User: My target is the C-terminal domain of the circadian clock protein KaiA from Synechocystis sp., and my binder is a nanobody.

Target: KPSHFYRNFSPQEKQEYLEDLSSQYREIILSYFSDEGTVNDLLDQFVNQAFFADLAISQILEIHMELMDEFSQHLKLEGRSEEVLLDYRLVLIDILAHLGEMYRRSIPR

Starting design: QLQLVESGGGLVQAGGSMRLSCAASRNVDNWLMGWHRQAPGKQRELVAKIYRGETDYADSVKGRFTISRDNTKNTVYLQMNSLKVEDTAVYYCAALRIKPPGLYWGQGTQVTVSS

Predicted complex (target, then binder):
């Protein structure tokens, strides 16, 4: 447990930090499959913020799952297929791969 | 909205010392501050970070580098001792505002360690 900056944030700081990261994650999801080309910058910003503050992977998973629950409820109310949620798992994989590479670089050789 | 200006980089011989400074354009007392570096052909990596009184360092620099801050000057420092050629990189100051979250980077300062 040498790295624990996020865990030392105040409860209010944690809430605001996670709310902002959740908003960033939503933007990444909505932009990921577009041809606009801005998603890499959004991914980099999200990943660097999470890494710099020592945010746990489990918190990122919680952000993803809460957003998927929200999207699932919306799709059900519209009578639409929820198969798009499977595609959003590619975004989670991409983020975890970025973080994994950052952790790999921080391990002593 | 926030400007970070690094200074203090340059050329130094292996075994030498150097101190980097990062001046913030506004109060950063409650911000998470740190230094990253990027060597030629490599990805940017964390070097050191400080939040309030807590510090953390990359294993490759522990015992040689010290991060500190002077809140009266809105400045963060990186004291680098026992420099090695592999410490050669562009060093970037980073600032993370916690409330609301925002991550800011400086433009970087070159550190070159010669053998």
């Amino acid at each position: 447990k040498p790295s624990h900056f996020y865990r030392n944030f105040s409860p209010q700081e944690k809430q605001e930090y996670l709310e902002d990261l959740s908003s960033q994650y939503r933007e990444i999801i909505l932009s990921y499959f577009s041809d606009e080309g801005t998603v890499n910058d959004l991914l980099d910003q999200f990943v660097n913020q999470a890494f710099f503050a020592d945010l746990a992977i489990s918190q990122i998973l919680e952000i993803h799952m809460e957003l998927m629950d929200e999207f699932s409820q919306h799709l059900k109310l519209e009578g639409r297929s929820e198969e798009v949620l499977l595609d959003y798992r590619l975004v989670l994989i991409d983020i975890l791969a970025h973080l994994g590479e950052m952790y790999r670089r921080s391990i002593p050789r | 909205q926030l400007q970070l200006v690094e200074s203090g980089g340059g050329l130094v011989q292996a075994g030498g010392s150097m101190r980097l400074s990062c001046a913030a354009s506004r109060n950063v007392d409650n911000w998470l501050m740190g230094w990253h570096r990027q060597a030629p052909g490599k990805q940017r990596e964390l070097v050191a970070k400080i939040y309030r009184g807590e510090t953390d360092y990359a294993d490759s620099v522990k015992g040689r580098f010290t991060i500190s801050r002077d809140n009266t000057k809105n400045t963060v420092y990186l004291q680098m001792n026992s420099l090695k050629v592999e410490d050669t990189a562009v060093y970037y100051c980073a600032a993370l505002r916690i409330k609301p979250p925002g991550l800011y980077w400086g433009q970087g300062t070159q550190v070159t360690v010669s053998s």

How does the nanobody sit?

Model: Every structure and outcome here is predicted by a model, and none is measured. Numbering runs sequentially along each chain.

The binder surrounds target Phe52 with Leu32, His36, Leu46, Ala94, Leu96 and Leu103. Its CDR2 loop covers target Phe5, while CDR3 lies along the target helix bearing Glu13, Glu16, Tyr17 and Asp20.

User: What happens with Met33 to Trp, Glu54 to Ile and Gly102 to Asn in the binder?

Model: Predicted affinity decreases sharply. Met33 and Gly102 only graze the target, whereas Glu54 hydrogen-bonds to target His4 and Asn8. The mutant has no reliable pose, so contacts cannot identify the cause. The starting design stays the parent, the best so far, on which the next round builds.

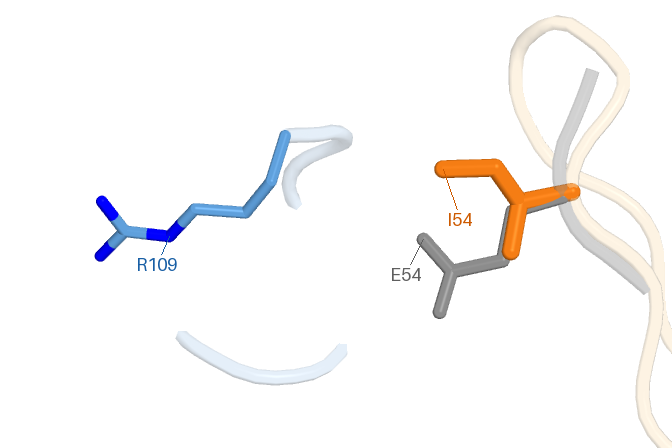
Glu54 to Ile near target Arg109, with the parent overlaid on the new pose (old side chain gray, new orange, target residues blue). Dashes in these pictures mark polar contacts in a single prediction; the text follows the consensus of the predictions, so the two can differ.

User: And Asn30 to Asp with Glu54 to Leu?

Model: The modelled interaction gets stronger, making this the parent. In CDR2, Leu54 trades glutamate's hydrogen bonds for packing against target Phe5 and Asn8, while Asp30 in CDR1 just brushes target Glu13. Leucine may suit that aromatic neighbour, though neither mutation is tested alone.

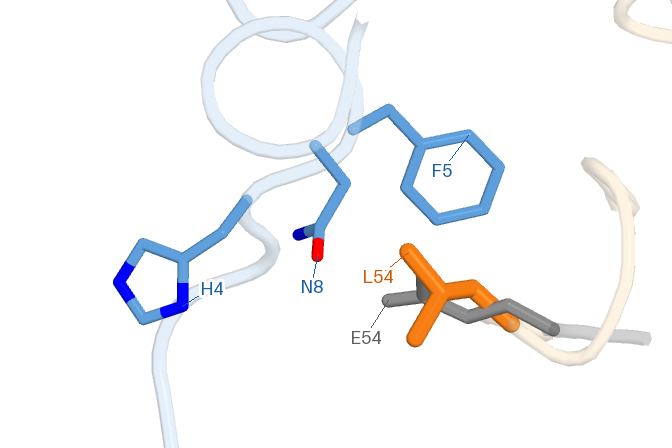
Glu54 to Leu beside target His4, Phe5 and Asn8.

User: What about Tyr51 to Arg and Arg52 to Asn?

Model: The pair is predicted to strengthen binding and is kept. Like tyrosine, Arg51 rests against target Phe5 and Phe9, but it replaces the hydrogen bond to target Glu13 with a salt bridge. Asn52 gives up arginine's bridge to that glutamate. Combining packing and charge in one CDR2 residue plausibly helps.

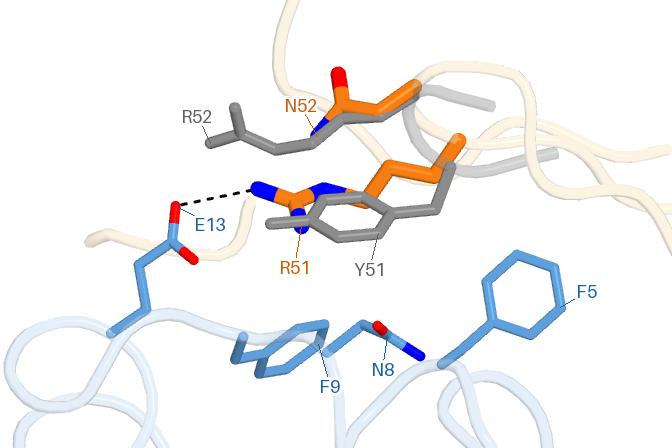
Tyr51 to Arg and Arg52 to Asn, with target Phe5, Phe9 and Glu13.

User: How do Ile50 to Val, Ala94 to Leu and Leu96 to Asn fare?

Model: The predicted effect is strongly negative, so the parent stays. Its CDR3 residues Ala94 and Leu96 both touch target Phe52, while Ile50 skims target Phe5. The mutant cannot be placed confidently; crowding from Leu94 or lost hydrophobic surface at Asn96 could be responsible.

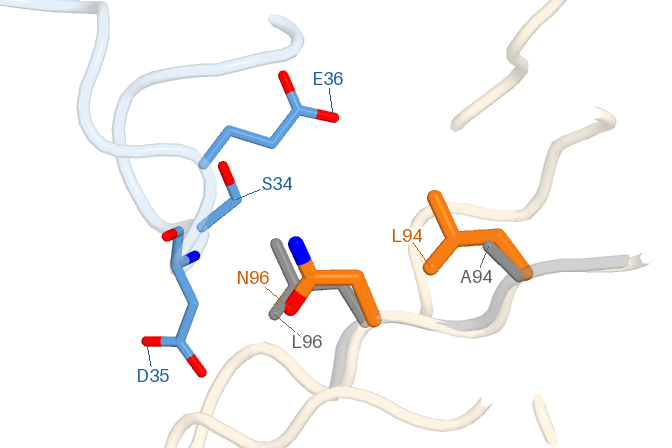
Leu96 to Asn and Ala94 to Leu, parent overlaid on the new pose, near target Ser34, Asp35 and Glu36.

User: And Ile50 to Tyr alone?

Model: Predicted affinity is essentially unchanged, and the mutation is dropped. Either side chain at this CDR2 position hardly reaches target Phe5. New contacts nearby, including a salt bridge from binder Asp56 to target Lys1, bring no net gain.

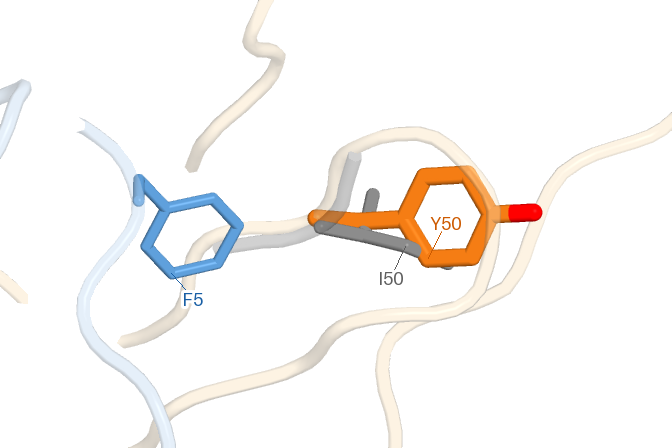
Ile50 to Tyr beside target Phe5.

User: What does Lys49 to Tyr do?

Model: It is predicted to weaken binding greatly. In CDR2, Lys49 lies against target Phe5 and Phe52, hydrogen-bonds to the latter's backbone and forms a salt bridge with target Asp54. With tyrosine, no dependable pose emerges, probably because a bulky neutral ring cannot do all these jobs. Lysine stays.

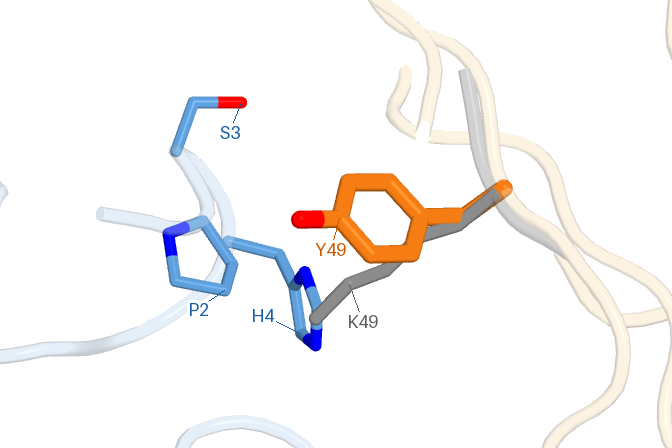
Lys49 to Tyr, parent overlaid on the new pose, near target Pro2, Ser3 and His4.

User: What about Thr55 to Ile with Lys99 to Arg?

Model: By the score, this is about level with the parent, which stays. Binder position 55 remains marginal to target Phe5. In CDR3, Arg99 adds a hydrogen bond to target Gln12 and a salt bridge to target Glu16, perhaps offset as binder Arg51 and Leu96 lose some aromatic contact.

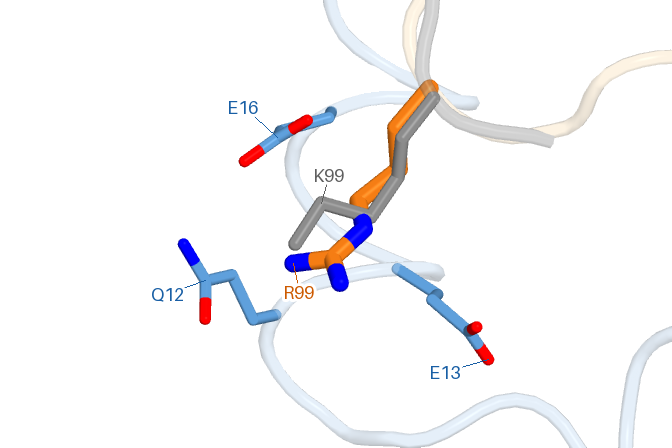
Lys99 to Arg with target Gln12, Glu13 and Glu16.

User: And Asn52 to Asp with Leu54 to Lys?

Model: The modelled interaction gets weaker, so neither is kept. Binder position 52 still has no lasting contact. Lys54 touches target His4 and Asn8 but loses leucine's contact with target Phe5, suggesting that a charged side chain fits this patch less well.

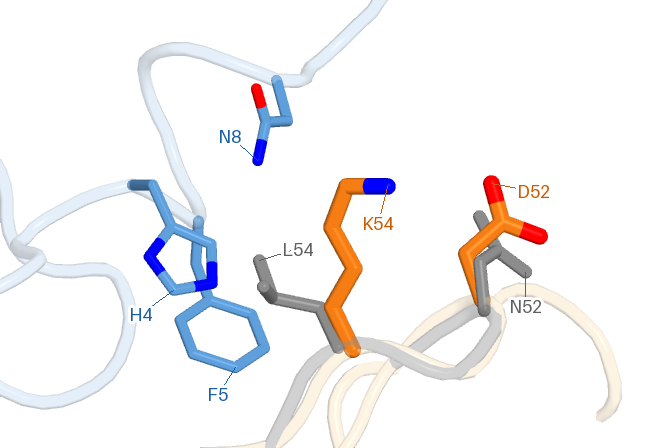
Leu54 to Lys and Asn52 to Asp, with target His4, Phe5 and Asn8.

User: What comes of Asp30 to Asn, Arg51 to Lys and Pro101 to Ala?

Model: Predicted affinity increases slightly, and all three enter the parent. Asn30 grazes target Glu13, and Lys51 preserves arginine's packing and salt bridge. In CDR3, Ala101 still meets target Tyr17 and Asp20 and adds a backbone hydrogen bond to the latter, plausibly through the amide hydrogen that proline lacks. Their individual contributions are unresolved.

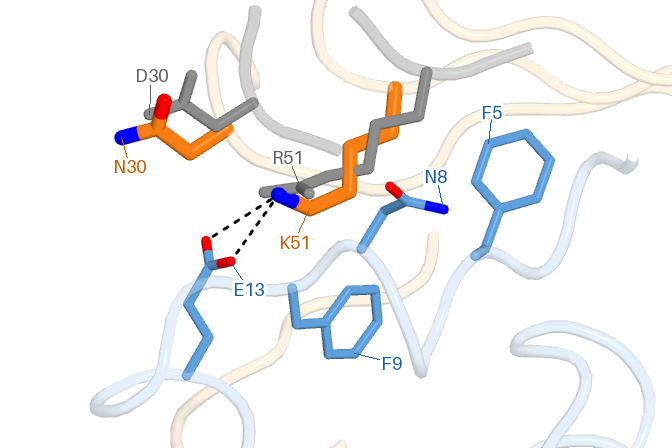
Arg51 to Lys and Asp30 to Asn, with target Phe5, Phe9 and Glu13.

User: And Lys99 to Thr?

Model: The predicted effect is positive, giving a new parent. Lys99 touches only target Glu16, whereas threonine also meets target Glu13, and binder Asp56 gains a hydrogen bond to target Ser3. A compact side chain may sit better against this helix.

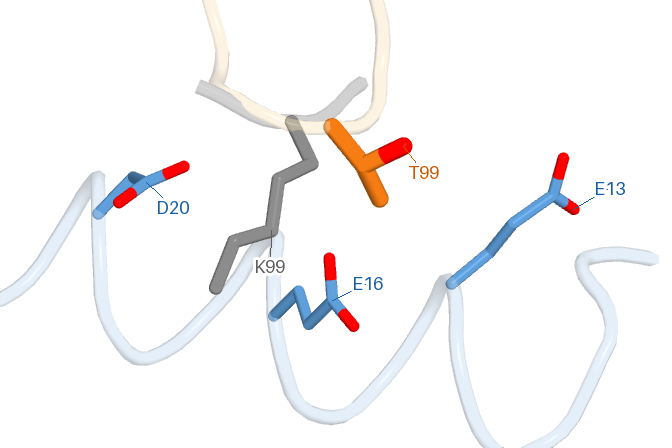
Lys99 to Thr with target Glu13, Glu16 and Asp20.

User: How about Asp29 to Ala, Lys51 to Tyr and Thr55 to Ile?

Model: This design is far inferior by the score and is discarded. Asp29 and Thr55 make little or no target contact, so losing the Lys51 bridge to target Glu13 is a suspect. However, the pose is uncertain, and the starting design accommodates Tyr51.

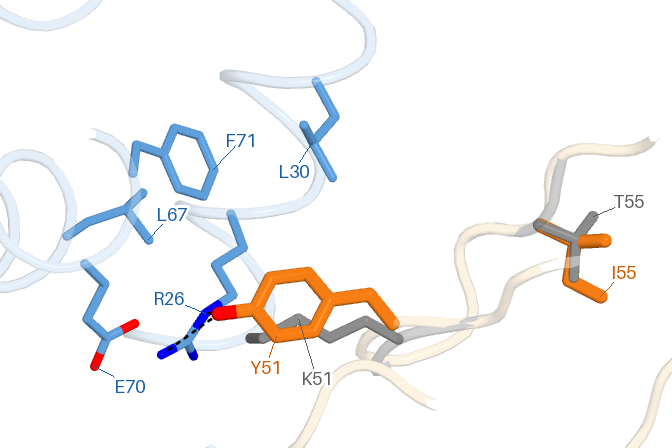
Lys51 to Tyr and Thr55 to Ile, parent overlaid on the new pose, near target Arg26, Leu30 and Phe71.

User: What does Thr99 to Arg do?

Model: Predicted affinity decreases, so threonine stays. Arginine keeps threonine's contacts, reaches target Gln12 and forms a salt bridge with target Glu16. Yet binder framework residues Gln43 and Asp59 lose, respectively, a hydrogen bond to target Arg105 and contact with target Pro108. The longer side chain may shift the whole binder.

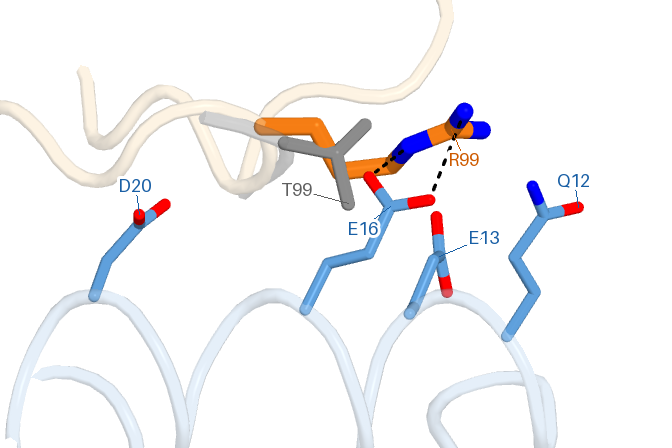
Thr99 to Arg with target Gln12, Glu13 and Glu16.

User: And Lys51 to Tyr, Asn52 to Arg and Thr99 to Lys?

Model: The modelled interaction gets much weaker, and the parent stands. This round removes the Lys51 bridge and Thr99 packing at target Glu13 and leaves no trustworthy pose. All three mutations restore starting residues, so the contacts do not explain so large a drop.

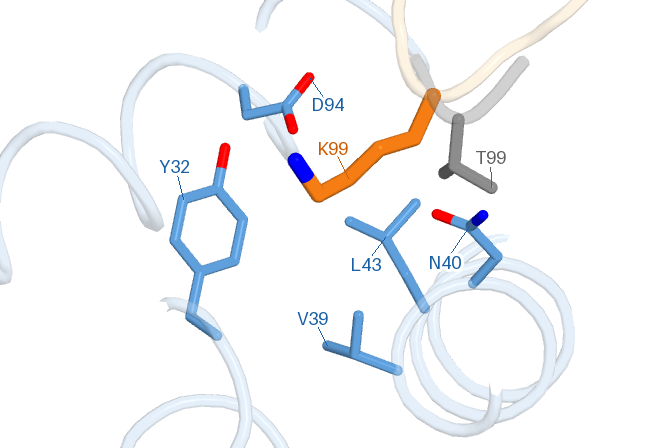
Thr99 to Lys, parent overlaid on the new pose, near target Tyr32, Val39 and Asn40.

User: What about Ile98 to Arg with Leu103 to Thr?

Model: They are predicted to weaken binding severely and are dropped. In the parent's CDR3, Ile98 lies against target Phe9, Glu13 and Tyr17, and Leu103 against target Asn48, Gln49 and Phe52. The mutant finds no convincing placement, possibly because polar replacements cover these aromatic rings poorly.

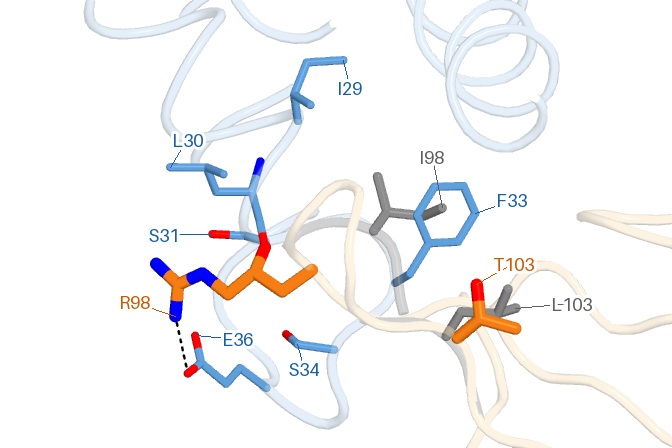
Ile98 to Arg and Leu103 to Thr, parent overlaid on the new pose, near target Ile29, Leu30 and Phe33.

User: Which design is best overall?

Model: The parent established by Lys99 to Thr is, and by the score it is far superior to the start. It also carries Tyr51 to Lys, Arg52 to Asn, Glu54 to Leu and Pro101 to Ala, and its interface is confidently predicted.

Final design: QLQLVESGGGLVQAGGSMRLSCAASRNVDNWLMGWHRQAPGKQRELVAKIKNGLTDYADSVKGRFTISRDNTKNTVYLQMNSLKVEDTAVYYCAALRITPAGLYWGQGTQVTVSS

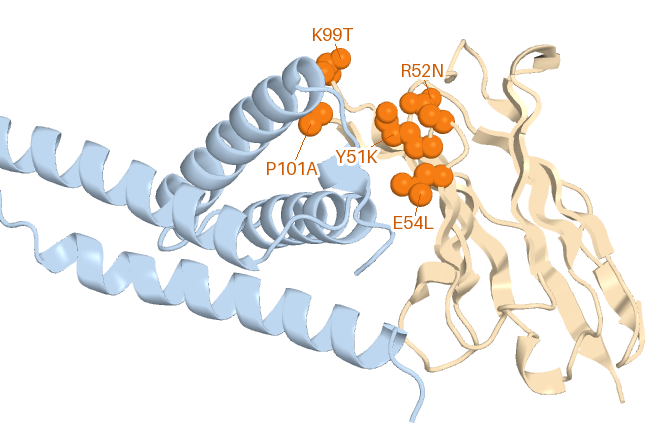
The final complex, with the target pale blue, the binder pale orange and side chains that differ from the start as orange spheres.

User: What does this target want from a binder?

Model: The predictions favor hydrophobic cover for target Phe5, Phe9, Tyr17 and Phe52, supplied by binder Leu32, Leu46, Leu54, Ala94, Leu96, Ile98 and Leu103. They also favor positive side chains that pack as well as pair: binder Lys49 with target Asp54, and lysine or arginine at binder position 51 with target Glu13. Small residues suit the helix-facing stretch of CDR3, namely Thr99 and, less certainly, Ala101.

They argue against tyrosine at binder position 49 and long basic residues at 99, even when these add a salt bridge. More tentatively, since those mutations come in groups, they discourage charge at binder position 54, bulk at 94 and polar residues at 96, 98 and 103.